Designing an antibody against Enhancer of rudimentary homolog

This site on Enhancer of rudimentary homolog from Tieghemiomyces parasiticus mixes a polar loop with helices bearing acidic, basic and greasy side chains. A binder must cover the nonpolar surface without stranding charges or hydrogen-bonding groups away from water.

Target: MGNHTILLVQPKDSSTRTYYDFANVSLMCEAITAMYERRLKKLNPRSEHINYHIDDLRKFIDNFSDISALVFNAQTVSYLPHDREWIKNSIYNHLKRLAQK

Starting antibody Fv: VH: EVQLVESGGSVVQPGRALRLSCAASGITLGDFAMYWVRQAPGKGLEWLGVIYGGSGSIYYADSVKGRFTISRDNSKNTLYLQMNSLRIEDTAVYYCAKSPSGRRINFGGMEVWGQGTTVTVSS VL: QSVLTQPRSVSGSPGQSVTISCTGTSSDGVYLDFVSWYQQHPGKAPKFMIYDVSKRASGVPDRFSGSKSGNTASLIISGLQAEDEADYYCSSVTPSGKSVFGGGTQLTVL

All structures and binding outcomes here come from computer prediction, not experiment. Numbering is sequential along each chain. Binder residues are marked VH or VL, and each variant is built on and compared with the current lead, initially the starting design.

1. What happens with VH D31K and VL D33I? VH D31 hydrogen-bonds to target H49, while VL D33 hydrogen-bonds to target Y92 and Q100 and forms a salt bridge with K96. Result: The variant is expected to be a much weaker binder and cannot be placed reliably. Losing these acids' polar pairings may be the cause.

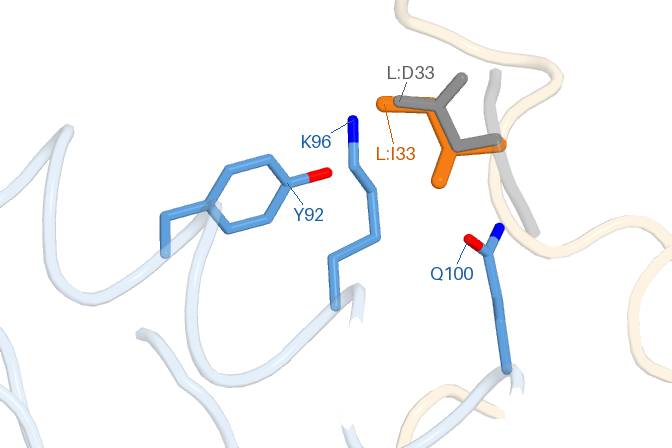
VL D33I near target Y92, K96 and Q100, with the old side chain gray, the new one orange and target residues blue. Only one of the repeated predictions is pictured each time, with dashes for its possible hydrogen bonds; the description keeps to bonds found in a majority of the models.

2. How do VH I105V and N106D fare? VH I105 rests against target Y52, I54 and L95, and VH N106 pairs backbone to backbone with target Y52. Result: The changes are predicted to boost binding greatly, making this the current lead. Those contacts persist, and the valine also meets target H53. A smaller branched side chain may seat the loop better, but the aspartate could matter too.

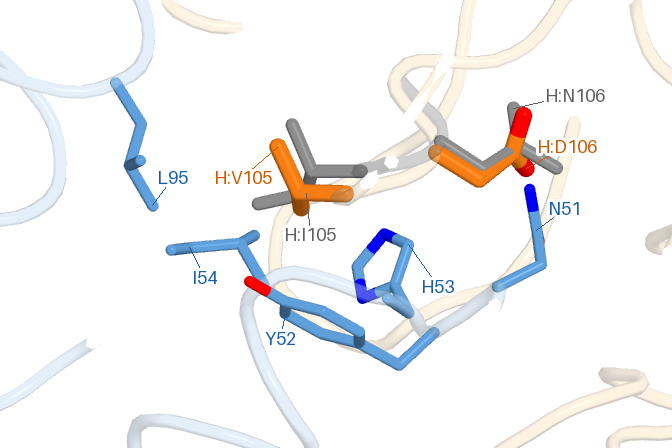
VH I105V and N106D beside target Y52, H53, I54 and L95.

3. What about VH Y52T with R104K? VH Y52 lies against target Y52 and H53. VH R104 forms salt bridges with target E30 and E37 and a backbone bond with target Y52. Result: A weaker binder is expected. The threonine keeps target H53 and bonds to D56, but the lysine loses target E30, perhaps because it cannot span acids as arginine's broad tip does.

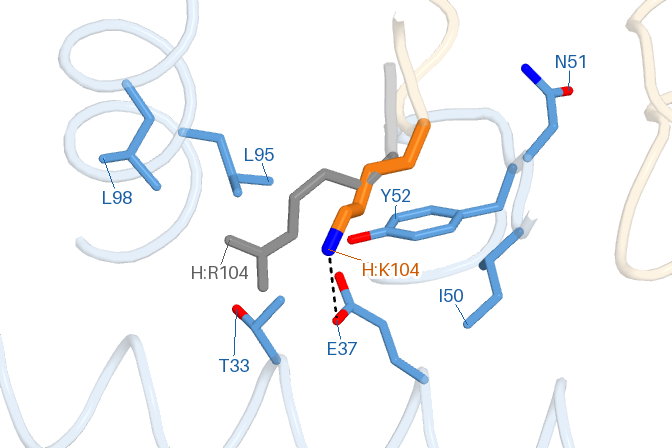
VH R104K near target E37, I50 and Y52.

4. What do VH R103N and VL F34I do? VH R103 grazes target I50 and N51, while VL F34 covers target K96, A99 and Q100. Result: Together they are predicted to diminish binding. The asparagine stays peripheral and the isoleucine keeps only target K96, suggesting that a flat ring covers this helix better.

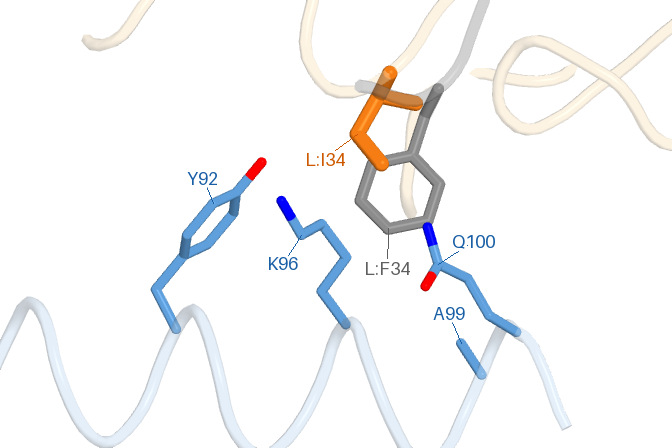
VL F34I near target Y92, K96, A99 and Q100.

5. How does VH G53S with VL F34Y compare? VH G53 skims target N51, and VL F34 lies over target K96, A99 and Q100. Result: This is expected to be a much weaker binder. The serine gains hydrogen bonds to target N51, while the tyrosine meets target Y92 and K96 but leaves A99 and Q100. Its hydroxyl may displace the ring, though the contacts hardly explain so large a drop.

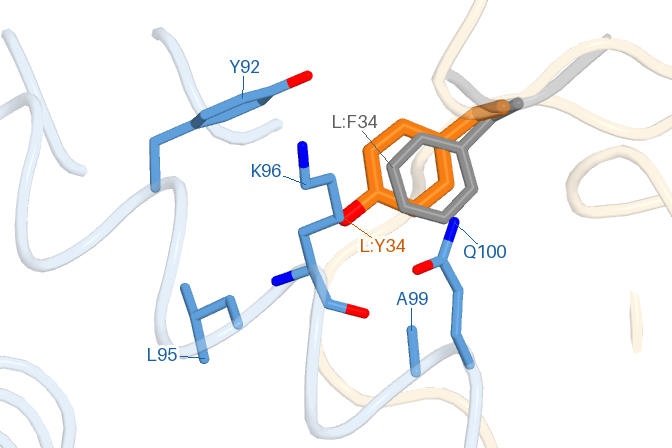
VL F34Y near target Y92, K96, A99 and Q100.

6. What follows from VH Y59F and F107I? VH Y59 hydrogen-bonds to target D56, and VH F107 sits against target Y92, L95 and A99. Result: The pair is predicted to diminish binding sharply, leaving no dependable arrangement of the complex. Losing either the hydroxyl or the broad aromatic face could be responsible.

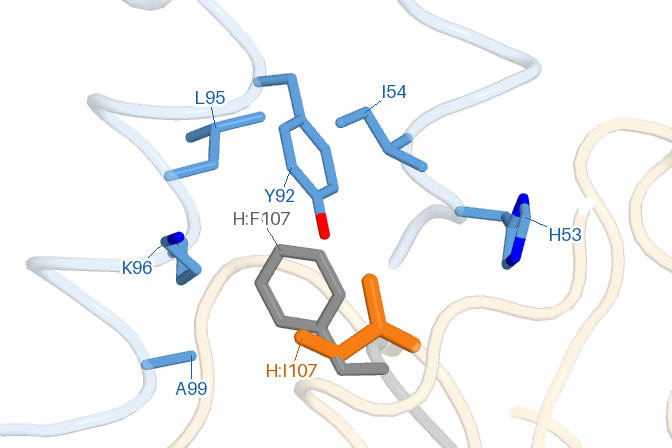
VH F107I near target I54, Y92, L95 and A99.

7. What if VH D106N accompanies VL F34I? VH D106 bonds through its backbone to target Y52, and VL F34 contacts target K96, A99 and Q100. Result: A much weaker binder is expected, with its position uncertain. VL F34I did less harm in variant 4, hinting that the aspartate matters beyond its backbone bond.

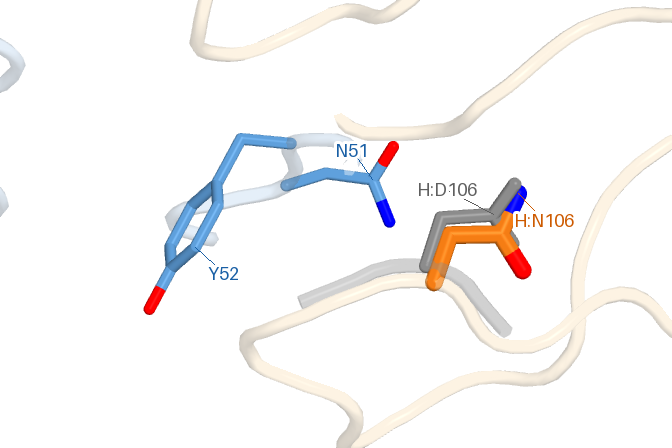
VH D106N beside target N51 and Y52.

8. Where do VH D31A, D106S and F107L lead? VH D31 brushes the target loop around H49, VH D106 pairs with target Y52, and VH F107 meets target Y92, L95 and A99. Result: They are predicted to diminish binding greatly, and no trustworthy complex emerges. Replacing VH D106 or F107 has accompanied similar losses already, so both are suspects.

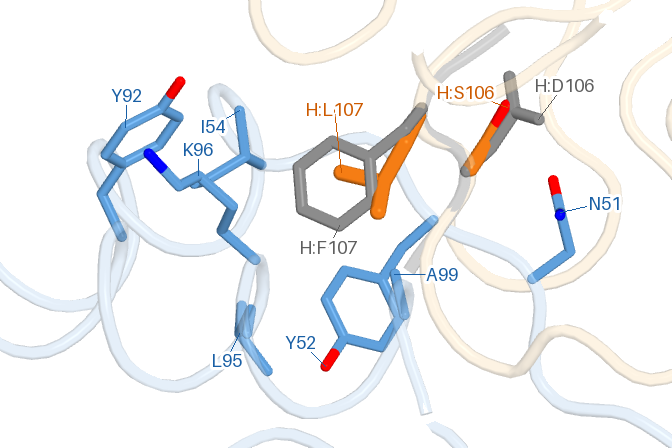
VH F107L and D106S near target Y52, Y92, L95 and A99.

9. What comes of VH V105G and VL G97L? VH V105 nestles among target Y52, H53, I54 and L95, while VL G97 just reaches target H53. Result: The variant is expected to be a much weaker binder. The leucine's backbone bonds to target H53, but the glycine merely grazes target Y52, probably leaving a greasy hollow unfilled.

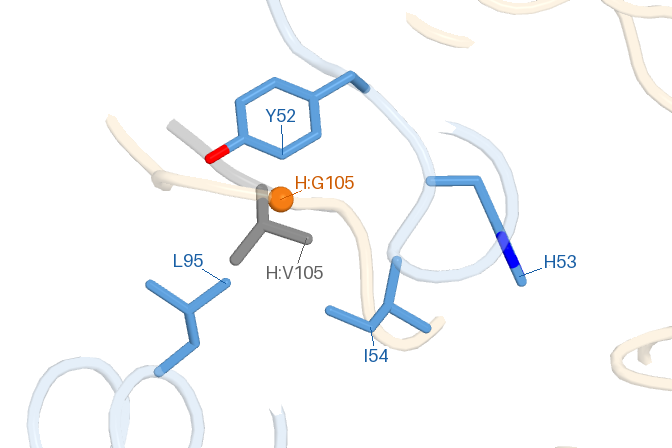
VH V105G among target Y52, H53, I54 and L95.

10. How about VH Y52S and R104N? VH Y52 leans on target Y52 and H53, and VH R104 pairs with target E30, E37 and Y52. Result: These changes are predicted to diminish binding severely, and the placement is unreliable. A short, neutral asparagine cannot replace the salt bridges, which may explain part of the loss.

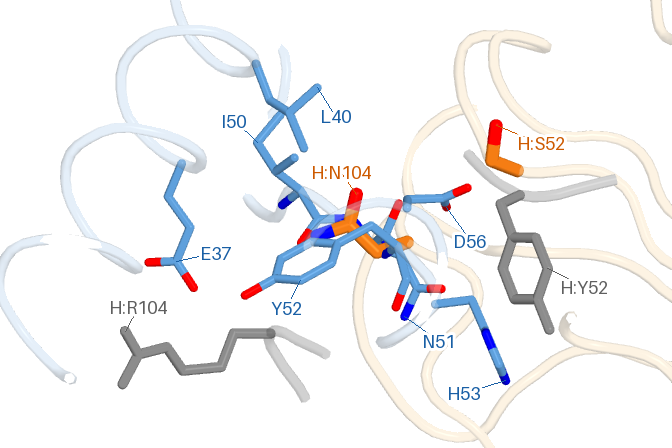
VH R104N and Y52S, laid onto the earlier design's pose, near target E37, Y52, H53 and D56.

11. What do VH D31E, VH G53Q and VL V30T bring? The old residues make only glancing contact: VH D31 with target S47, E48, H49 and N51, VH G53 with target N51, and VL V30 with target Y92. Result: Expected to be a stronger binder, this becomes the current lead. The backbones of VH G30, E31 and Q53 bond to target N51, and the glutamate lies against target H49, while the threonine stays marginal. A better grip on the loop may outweigh the glutamate's closeness to acidic target E48.

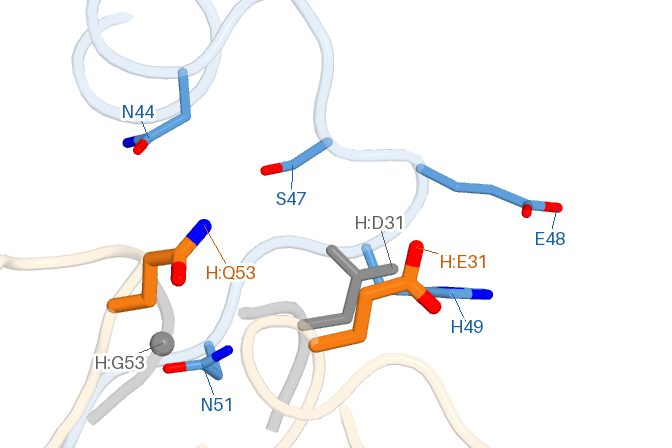
VH D31E and G53Q near target E48, H49 and N51.

12. How do VH Y52T and R104K behave in this setting? VH Y52 now contacts target N51, Y52 and H53, and VH R104 bridges target E30 and E37. Result: A much weaker binder is expected. The threonine again bonds to target D56 and the lysine again loses target E30, while VH G30 releases target N51. The missing salt bridge plausibly contributes.

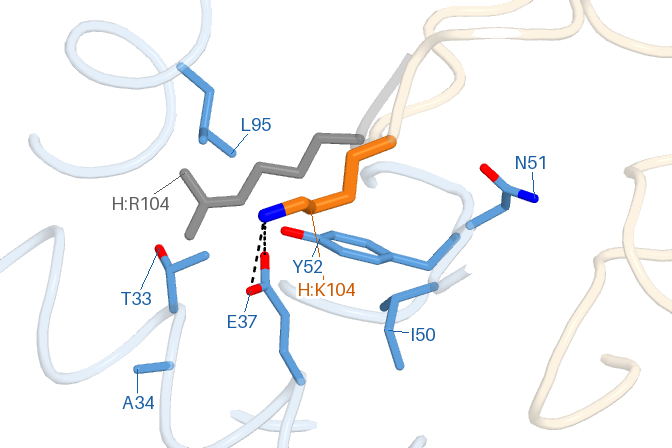
VH R104K near target E37, I50 and Y52.

13. What is the effect of VH F32L and VL F34Q? VH F32 lightly touches target N51, and VL F34 covers target Y92, K96 and A99. Result: The pair is predicted to diminish binding greatly. The leucine remains marginal, but its neighbors VH G30 and E31 lose their bonds to target N51. The glutamine only brushes target K96 and Q100, probably a poor substitute for a nonpolar ring.

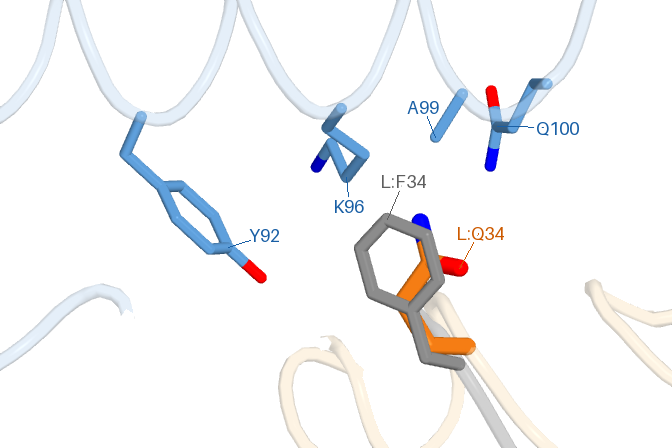
VL F34Q near target Y92, K96, A99 and Q100.

14. What happens with VH S55W and S57A? Both serines hydrogen-bond to target D56, and VH S55 also contacts target N51 and Y52. Result: This variant is expected to be a much weaker binder. The tryptophan meets target F60, but neither replacement bonds to target D56. The new greasy contact apparently cannot repay the lost hydroxyls.

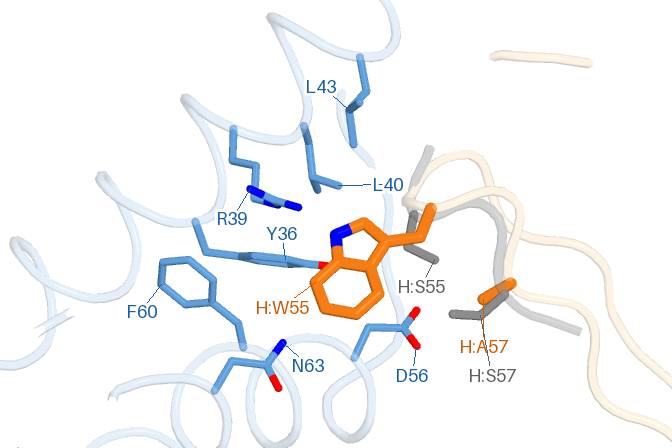
VH S55W and S57A near target D56 and F60.

15. How do VH G30D and R104D compare? The VH G30 backbone bonds to target N51, and VH R104 pairs with target E30 and E37. Result: They are predicted to diminish binding. VH D30 makes no steady contact, and VH V105 loses target H53 and L95. VH D104 gains contact with target I50 and Y52 but sits near E37, where repulsion likely replaces attraction.

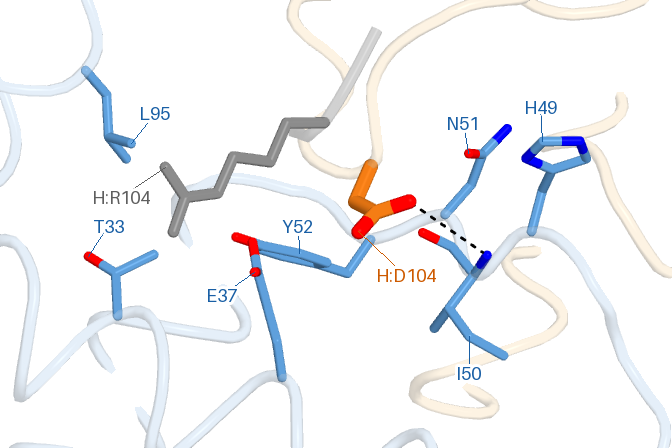
VH R104D near target E37, I50 and Y52.

16. What about VH Y52T with VL V93L? VH Y52 rests on target N51, Y52 and H53, while VL V93 scarcely reaches target H53. Result: The combination is predicted to boost binding and becomes the current lead. Both new side chains lie against target H53, the threonine bonds to target D56, and VH Q53 gains hydrogen bonds to target N51 and H53. The contrast with variant 12 suggests that the lysine hurt there, that the leucine helps here, or both.

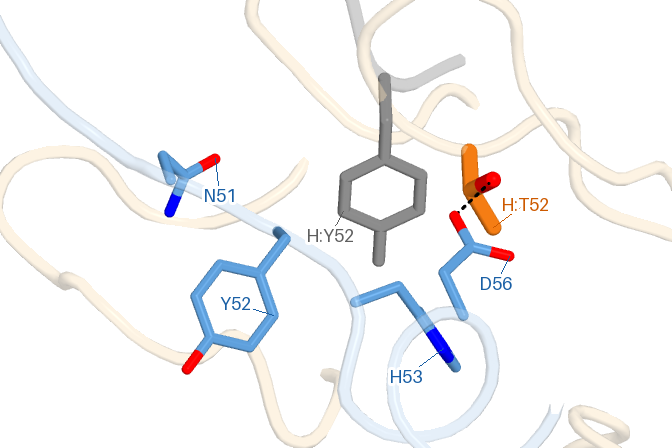
VH Y52T near target N51, Y52, H53 and D56.

Variant 16 is the best overall and is expected to be a much stronger binder than the start, with a confidently modelled interface. It carries VH D31E, Y52T, G53Q, I105V and N106D, plus VL V30T and V93L.

Final design: VH: EVQLVESGGSVVQPGRALRLSCAASGITLGEFAMYWVRQAPGKGLEWLGVITQGSGSIYYADSVKGRFTISRDNSKNTLYLQMNSLRIEDTAVYYCAKSPSGRRVDFGGMEVWGQGTTVTVSS VL: QSVLTQPRSVSGSPGQSVTISCTGTSSDGTYLDFVSWYQQHPGKAPKFMIYDVSKRASGVPDRFSGSKSGNTASLIISGLQAEDEADYYCSSLTPSGKSVFGGGTQLTVL

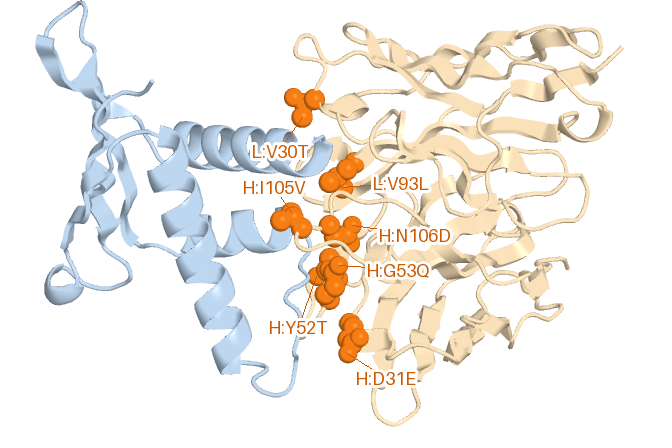
The final complex, with the target pale blue, the binder pale orange and side chains that differ from the start as orange spheres.

What does this target want from a binder? Changes always came in groups, so individual preferences are inferred. The predictions favor a central VH stretch with arginine at 104 facing target E37, valine at 105 against target Y52, I54 and L95, aspartate at 106 pairing with the target backbone, and phenylalanine at 107 against target Y92 and L95. Beside it, they favor VL F34 covering the helix and VL D33 meeting target K96. Small hydroxyl side chains such as VH T52 and S57 suit target D56, while VH Q53 and VL L93 fit around target H53.

The predictions argue against replacing VH R104, VH F107 or VL F34 with the alternatives tried, removing the side chain at VH 105, or trading hydrogen bonds to target D56 for greasy bulk.